Lecture notes: a nanobody against a TusA family protein, one mutation at a time

The target is a sulfurtransferase TusA family protein, shown here as a single chain that may be one domain of a longer one. The binder is a nanobody, a single antibody domain that meets its target mainly through three loops, CDR1, CDR2 and CDR3. Residues are numbered sequentially along each chain shown, not by an antibody scheme.

Target sequence: MVRHIVDARGSFCPGPITELIKTYRKAQTGDEIELLATDPAAKSDVAAWAAKSKNEVVEVKDEEGYIKIVIRVLSKGS

Starting nanobody sequence: QVQLQESGGGLVQAGGSLRLTCALSERTFYPARHGWFRQPPGKEREFVASLNVFDGTTHYTDSVKGRFTISRDNAENTLYLQMNSLKTEDTAVYYCAAGRPIGGGIYTEGAYWGQGTQVTVSS

Computed backbone of the complex, before any changes:
Amino acid sequence: MVRHIVDARGSFCPGPITELIKTYRKAQTGDEIELLATDPAAKSDVAAWAAKSKNEVVEVKDEEGYIKIVIRVLSKGS
Amino acid sequence: QVQLQESGGGLVQAGGSLRLTCALSERTFYPARHGWFRQPPGKEREFVASLNVFDGTTHYTDSVKGRFTISRDNAENTLYLQMNSLKTEDTAVYYCAAGRPIGGGIYTEGAYWGQGTQVTVSS
Repeated sequence: MVRHIVDARGSFCPGPITELIKTYRKAQTGDEIELLATDPAAKSDVAAWAAKSKNEVVEVKDEEGYIKIVIRVLSKGS
Repeated sequence: QVQLQESGGGLVQAGGSLRLTCALSERTFYPARHGWFRQPPGKEREFVASLNVFDGTTHYTDSVKGRFTISRDNAENTLYLQMNSLKTEDTAVYYCAAGRPIGGGIYTEGAYWGQGTQVTVSS
């Protein structure tokens, strides 16, 4: 299991989801992606993407000034 | 820290209904799966139901499918378990839990737990 870190702080929609998808394409099933974001839409956008792509949000943490969203890669069929 | 508090347990006759409530404290950390486990008398704690709070997907153990419904009120940060058609076999201490997903369930290592609420189903 590899954990990929994607720093998308300071970007706005569609920036965080775009960077997430770029990393997802390099990731393997079983990997986790840790997305750092400041855009308030990132949580809902990532949750919608994960549901549609058959991957899974595993946790969200509010940090000081940004959020951290962890996604588990379950499917590579996109 | 995630803190969980169950309520709504009690004594009910077989065939009856109960609704369990789990209040989740204000927190900065949100594990994705929230759900219920139960510990019958003299047995190990077992999974009952879970809900992914980000996409709404649910999963139930086979023995409760069609009788129990898990739901969540996002505005109140509250998790519910509606238990219908209760059987004596449903007698247990019910625990609210939050943790990382594993399949449709909750990975128990590192999960957060309430103190439990007793449900007793009499014949």

All structures and effects below come from a prediction model rather than from experiments, and real binding may differ.

In the predicted starting complex, CDR1 lies along a target strand. The backbones of the binder's Thr28, Tyr30 and Ala32 hydrogen-bond with the backbones of the target's Asp62, Val60 and Val58, while the binder's Phe29 rests against Glu59 and Lys61. From CDR2, Phe54 sits on Val57 and Val60. From CDR3, Arg100 forms salt bridges with Glu32 and Glu59, although the target's Arg3 and Arg72, also positive, are close by. Its neighbor Pro101 lies against Glu56 and Val58, and its backbone hydrogen-bonds to Arg72. The target surface is therefore mixed: valines, acidic residues and some basic ones. Each step below changes the current lead, which at first is this starting design.

1. Step 1 makes p.Thr28Ala, at the start of the CDR1 contact. Predicted binding is much weaker, and the starting design stays the current lead. Thr28 touches the target's Asp62 and pairs with it through the backbone. With alanine, the model no longer gives a dependable placement of the nanobody. Alanine also has a backbone to offer, so the loss may reflect the missing polar side chain beside an acidic residue, though the contacts don't settle it.

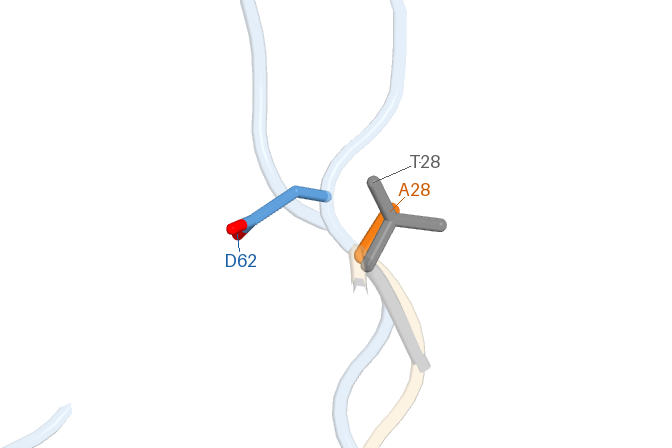
Close-up of p.Thr28Ala, with the old side chain in gray, the new one in orange and the target's Asp62 in blue. Each close-up shows one of several predicted models, with close polar atoms joined by dashes; the discussion ignores those that don't recur across predictions.

2. Step 2 makes p.Asp55Ile in CDR2. The mutation is favored by the calculation, and it is carried forward as the new current lead. Asp55 makes only slight contact with the target's Ala51. Ile55 rests against Ala47, Ala51 and Glu56, and the binder's Ala32 now also touches Val57. A likely reason is that an uncharged side chain suits the helix alanines better than a charged one does.

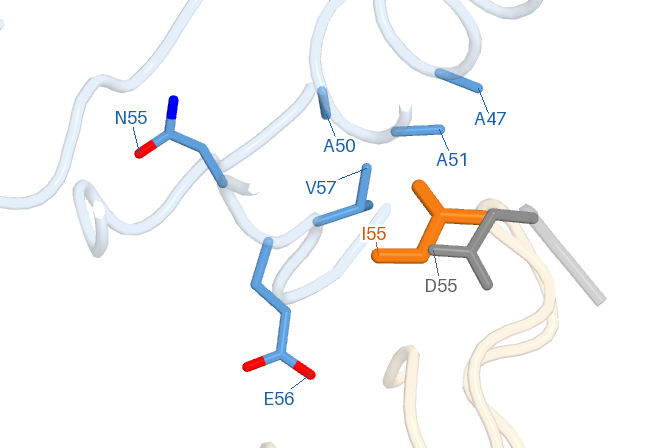
Close-up of p.Asp55Ile, with the target's Ala47, Ala50, Ala51, Asn55, Glu56 and Val57.

3. Step 3 makes p.Asn52Leu, also in CDR2. It is expected to hurt binding badly, so the lead carrying Ile55 stands. The Asn52 side chain hydrogen-bonds to the target's Glu56 and to the backbone of Val57. Leucine is similar in size but cannot form hydrogen bonds through its side chain, which probably explains why the model loses its hold on the complex.

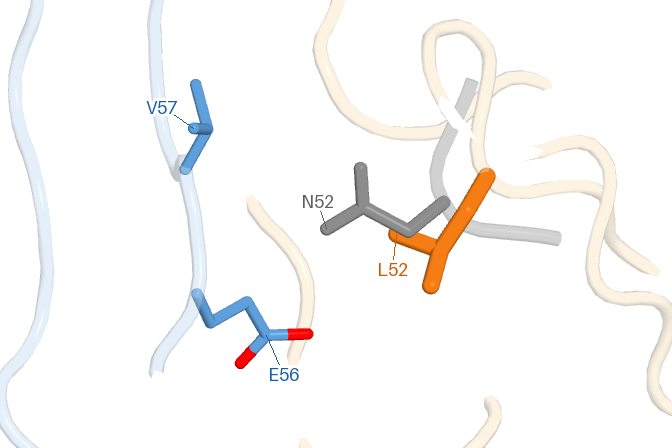
Close-up of p.Asn52Leu, with the target's Glu56 and Val57.

4. Step 4 makes p.Pro31Asn, in CDR1 between two residues that pair with the target strand. The variant is expected to be a much weaker binder, and the current lead is kept. Pro31 itself only grazes the target's Val58 and Glu59, yet with asparagine no reliable complex is predicted. Such slight contacts don't explain so large an effect. Proline's ring stiffens the backbone, and losing that may matter more than losing any touch to the target.

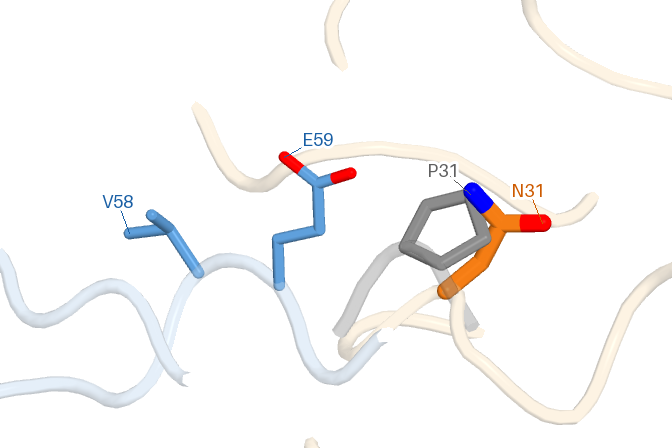
Close-up of p.Pro31Asn, with the target's Val58 and Glu59.

5. Step 5 makes p.Arg100Lys in CDR3. Predicted binding is far weaker, and the current lead is unchanged. Arg100 bridges the target's Glu32 and Glu59 and rests on Val58, with Arg3 and Arg72 nearby. Lysine keeps the positive charge, yet the predicted complex becomes unreliable. Charge alone therefore seems not to be enough; arginine's larger, flatter charged group may be what serves two acidic partners at once.

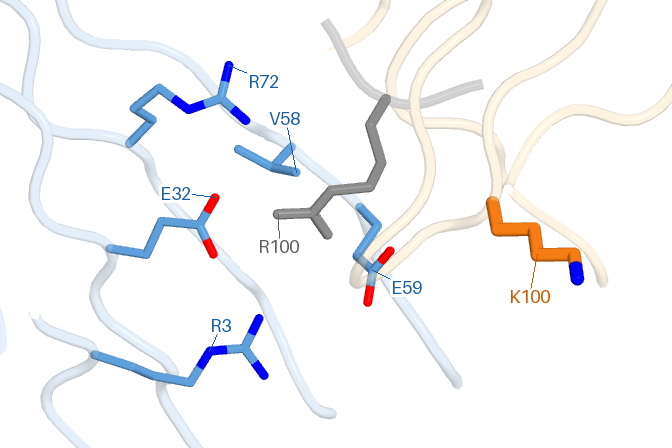
Close-up of p.Arg100Lys, the variant laid onto the earlier design's pose, with the target's Arg3, Glu32, Val58, Glu59 and Arg72.

6. Step 6 makes p.Asn52Tyr, returning to the CDR2 position next to Glu56. The calculation strongly disfavors it, and the current lead stays. Here a complex is still modelled, so the contacts can be compared. Tyr52 keeps the side-chain hydrogen bond to the backbone of the target's Val57 and lies against Glu56 and Val57, but the hydrogen bond to Glu56 is gone. Elsewhere, Ala32 loses its touch on Val57, and Ile55 loses Ala47 and Glu56. The bulk of tyrosine probably pushes its neighbors out of place.

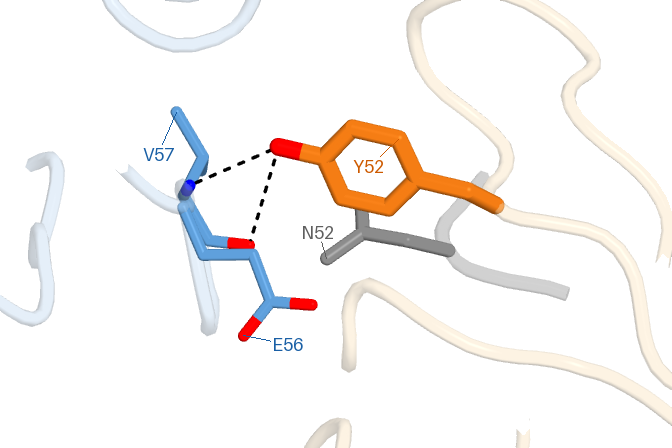
Close-up of p.Asn52Tyr, with the target's Glu56 and Val57.

7. Step 7 makes p.Pro31Ser in CDR1. This too is expected to be a much weaker binder, and the current lead holds. The proline's light contact with the target's Val58 and Glu59 is replaced by no dependable arrangement at all. Serine is small and polar and lacks the ring, so the result fits the idea that the loop relies on proline's stiffness, without proving it.

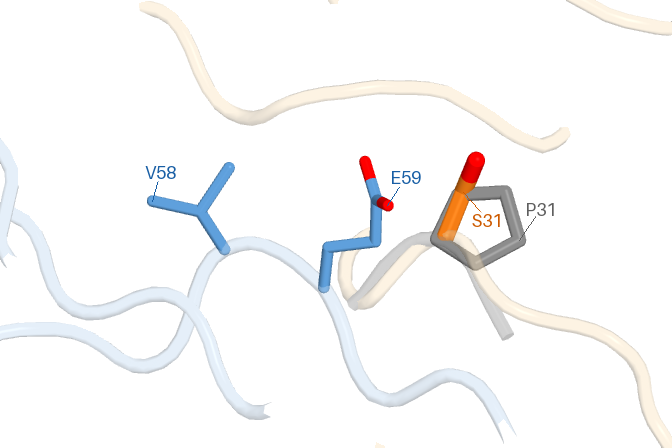
Close-up of p.Pro31Ser, with the target's Val58 and Glu59.

8. Step 8 makes p.Arg100Gln in CDR3. Predicted binding drops sharply, and the mutation is not kept. Glutamine is polar and fairly long, but it is neutral, so it cannot form the salt bridges that Arg100 makes with the target's Glu32 and Glu59. That loss is the probable reason the model can't place the variant with confidence.

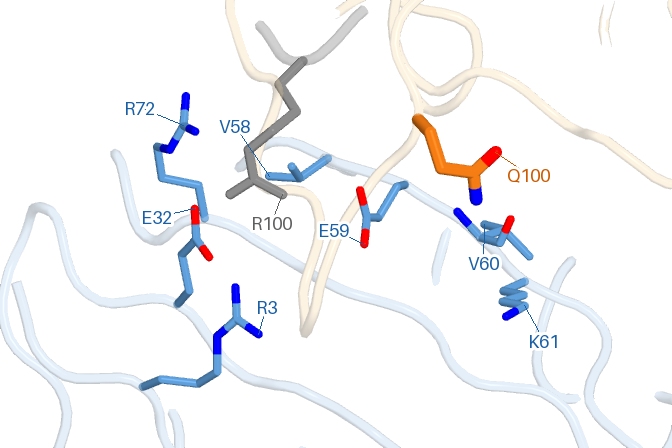
Close-up of p.Arg100Gln, the variant laid onto the earlier design's pose, with the target's Arg3, Glu32, Val58, Glu59, Val60, Lys61 and Arg72.

9. Step 9 makes p.Arg100Asp at the same position. The mutation is expected to hurt greatly, and the current lead remains. One might hope that a negative side chain would pair with the target's Arg3 and Arg72. Instead, the predicted complex loses its reliability. Aspartate would set like charge near Glu32 and Glu59, where arginine has salt bridges, and this probably costs more than the nearby arginines return.

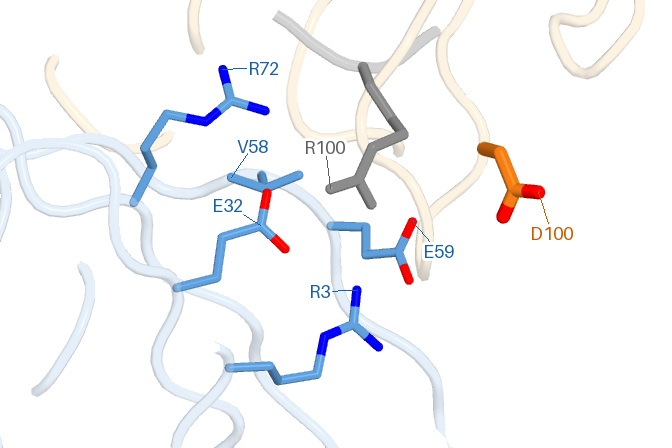
Close-up of p.Arg100Asp, the variant laid onto the earlier design's pose, with the target's Arg3, Glu32, Val58, Glu59 and Arg72.

10. Step 10 makes p.Arg100Tyr, again in CDR3. The calculation disfavors it by a wide margin, leaving the current lead in place. Tyrosine could in principle rest on the target's Val58 as Arg100 does, but it has no positive charge for Glu32 and Glu59. No trustworthy complex results, which suggests that an aromatic surface does not make up for the lost salt bridges.

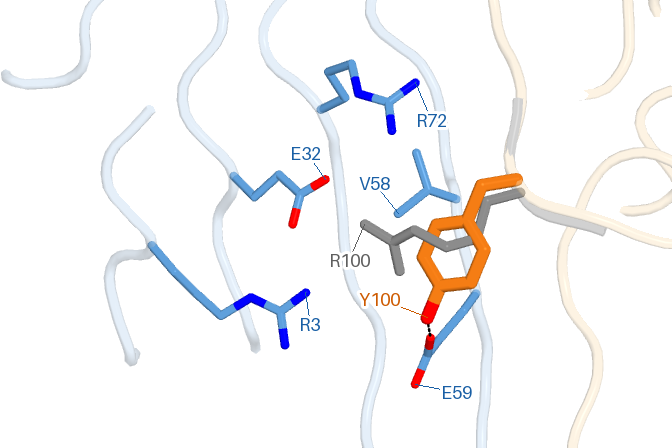
Close-up of p.Arg100Tyr, with the target's Arg3, Glu32, Val58, Glu59 and Arg72.

11. Step 11 makes p.Tyr30His, in the middle of the CDR1 pairing. Predicted binding is much weaker, and Tyr30 is retained. In the current lead, its one listed contact is the backbone pairing with the target's Val60, which histidine could also make. The contacts therefore don't explain why the predicted complex falls apart. Histidine is smaller and more polar than tyrosine, and that may suit a place beside a valine less well.

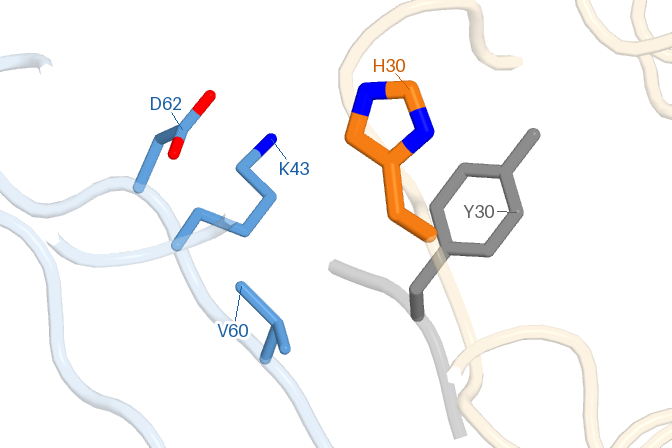
Close-up of p.Tyr30His, the variant laid onto the earlier design's pose, with the target's Lys43, Val60 and Asp62.

12. Step 12 makes p.Ile55Leu, at the CDR2 position changed earlier. Despite the close likeness of the two side chains, the variant is expected to be a far weaker binder, and Ile55 stays. Ile55 touches the target's Ala47, Ala51 and Glu56; with leucine no firm placement is found. Both are greasy and equal in size, so only their branching differs. The spot may be sensitive to shape, but the contacts can't confirm it.

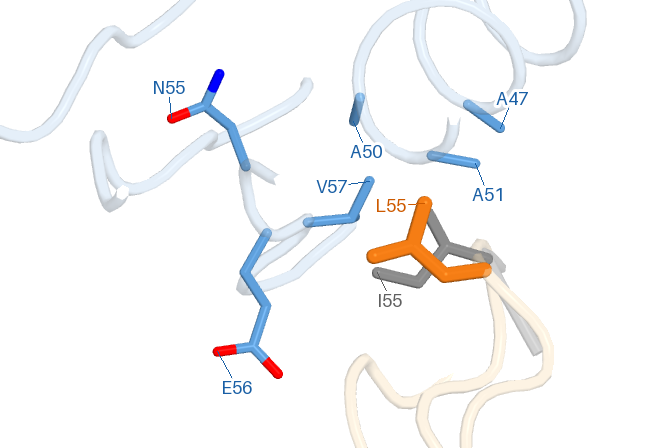
Close-up of p.Ile55Leu, the variant laid onto the earlier design's pose, with the target's Ala47, Ala50, Ala51, Asn55, Glu56 and Val57.

13. Step 13 makes p.Gly103Ala in CDR3. This smallest of additions is expected to hurt a great deal, and the current lead is kept. Gly103 has only a faint contact with the target's Glu56, too little to account for losing the predicted complex. Glycine allows backbone shapes that alanine does not, so the loop itself may be what suffers.

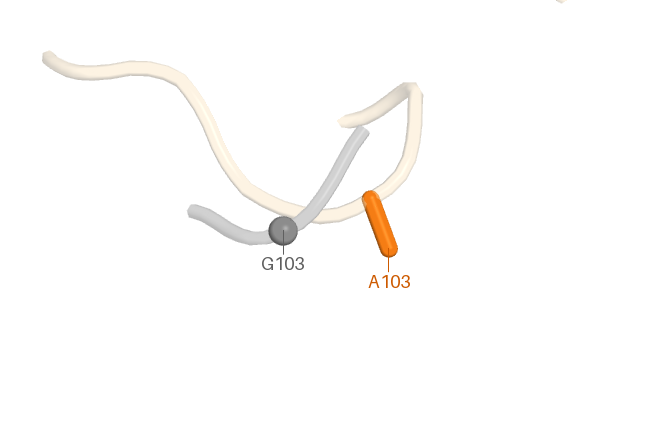
Close-up of p.Gly103Ala, with no target residue near enough to be drawn.

14. Step 14 makes p.Ala32Tyr, at the end of the CDR1 pairing. Predicted binding is much weaker, and Ala32 remains. This alanine rests on the target's Val57 and Val58 and pairs with Val58 through its backbone. With tyrosine, the model gives no convincing complex. The likely problem is size: a large ring has to fit where a single methyl group sat close to the strand.

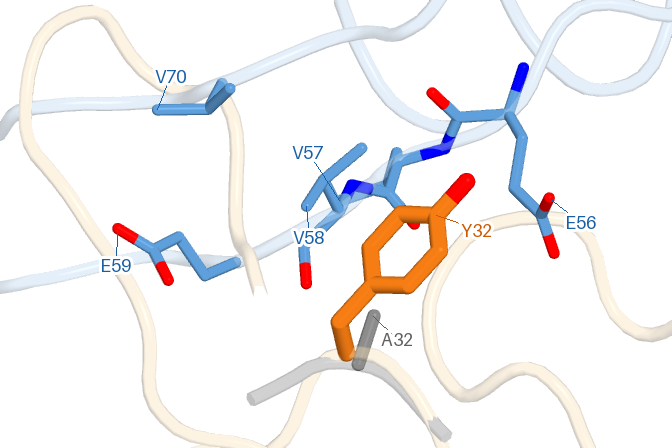
Close-up of p.Ala32Tyr, the variant laid onto the earlier design's pose, with the target's Glu56, Val57, Val58, Glu59 and Val70.

15. Step 15 makes p.Pro31Gly in CDR1. The calculation strongly disfavors this mutation as well, and the current lead is unchanged. Glycine removes the light touch on the target's Val58 and Glu59 and is the most flexible residue of all. The predicted complex is again unreliable, in keeping with a need for a stiff backbone here.

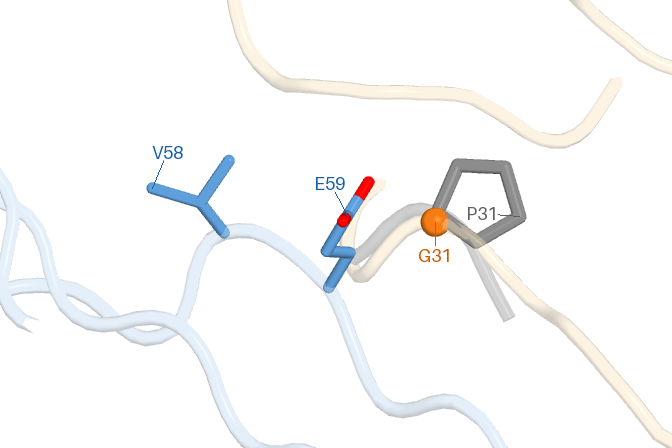
Close-up of p.Pro31Gly, with the target's Val58 and Glu59.

16. Step 16 makes p.Pro101Trp in CDR3, beside Arg100. It is expected to be a much weaker binder, and it is set aside. Pro101 lies against the target's Glu56 and Val58, and its backbone hydrogen-bonds to Arg72. With tryptophan, no dependable complex is predicted. The far larger side chain probably does not fit so close to the target.

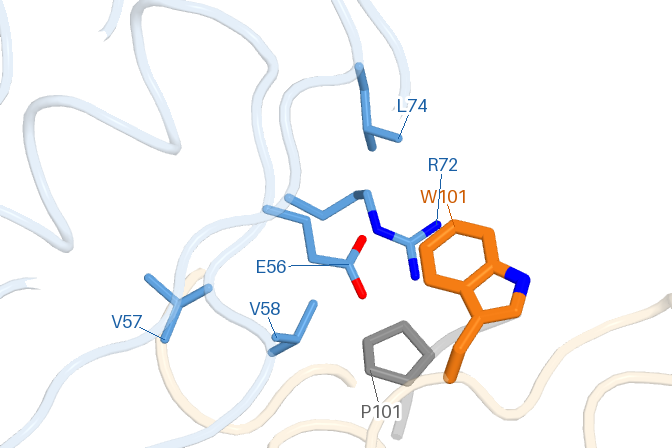
Close-up of p.Pro101Trp, with the target's Glu56, Val57, Val58, Arg72 and Leu74.

17. Step 17 makes p.Ile55Thr, once more in CDR2. Predicted binding is stronger, and Thr55 enters the current lead. Ile55 touches the target's Ala47, Ala51 and Glu56, whereas Thr55 rests on Ala50 and Ala51. In CDR1, Tyr30 again lies against Val60. Threonine is smaller than isoleucine and partly polar, which may suit small alanines at the edge of a polar surface, but the contact changes alone don't make the gain obvious.

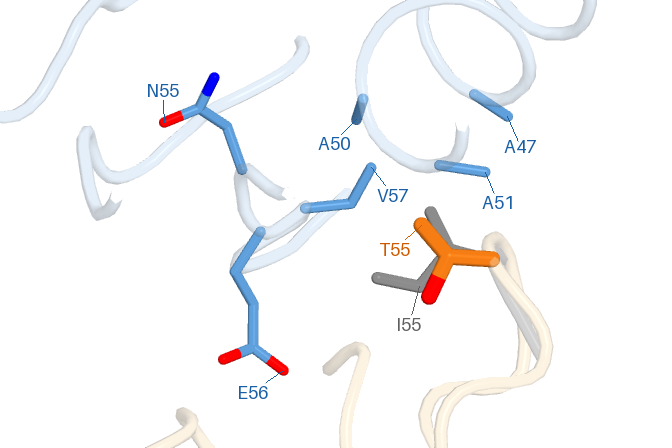
Close-up of p.Ile55Thr, with the target's Ala47, Ala50, Ala51, Asn55, Glu56 and Val57.

The best design overall is this last one. It differs from the start only by p.Asp55Thr, reached by way of isoleucine, and its predicted binding is far stronger than the starting design's. The model is moderately confident in its interface.

Final nanobody sequence: QVQLQESGGGLVQAGGSLRLTCALSERTFYPARHGWFRQPPGKEREFVASLNVFTGTTHYTDSVKGRFTISRDNAENTLYLQMNSLKTEDTAVYYCAAGRPIGGGIYTEGAYWGQGTQVTVSS

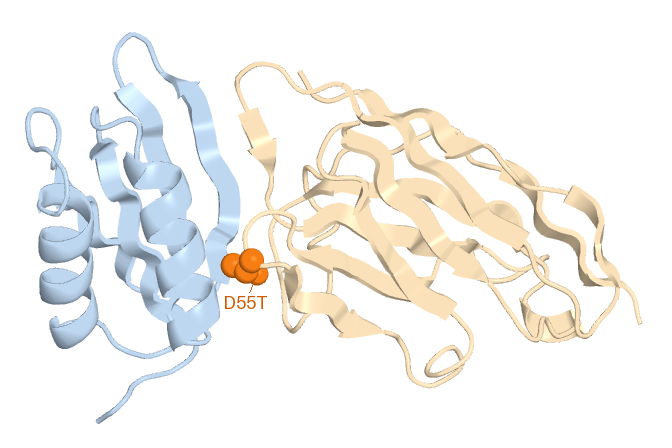
The whole final complex, with the target in pale blue, the binder in pale orange and the side chain that differs from the start as orange spheres.

What does this target want from a binder? The predictions favor a CDR1 that pairs through its backbone with the target's Val58, Val60 and Asp62. Within it, they favor threonine at 28, tyrosine at 30 and a small alanine at 32. They also favor proline at 31, where asparagine, serine and glycine all fail, perhaps because the loop must stay stiff.

In CDR2, position 52 calls for a compact side chain that can hydrogen-bond with Glu56 and the Val57 backbone; leucine lacks the polarity and tyrosine is too bulky. Position 55 faces helix alanines and does better without a charge. Being uncharged is not enough, though, since isoleucine and threonine help while leucine hurts. The first two branch right beside the backbone and leucine does not, which hints at a demand on shape.

In CDR3, position 100 calls for arginine itself, set between Glu32 and Glu59. Lysine, glutamine, aspartate and tyrosine all fail there, so neither positive charge, polarity nor an aromatic ring is sufficient alone. Beside it, the predictions favor keeping the compact Pro101 and the flexible Gly103, each tested with only one replacement.

Phe29, Arg33 and Phe54 also contact the target in the final model, with Arg33 forming a salt bridge to Glu56, but none was varied, so their importance remains open. The general advice is to avoid bulk close to the strand, to keep arginine between the acidic residues, and to treat loop residues with few contacts as possibly essential to the loop's shape.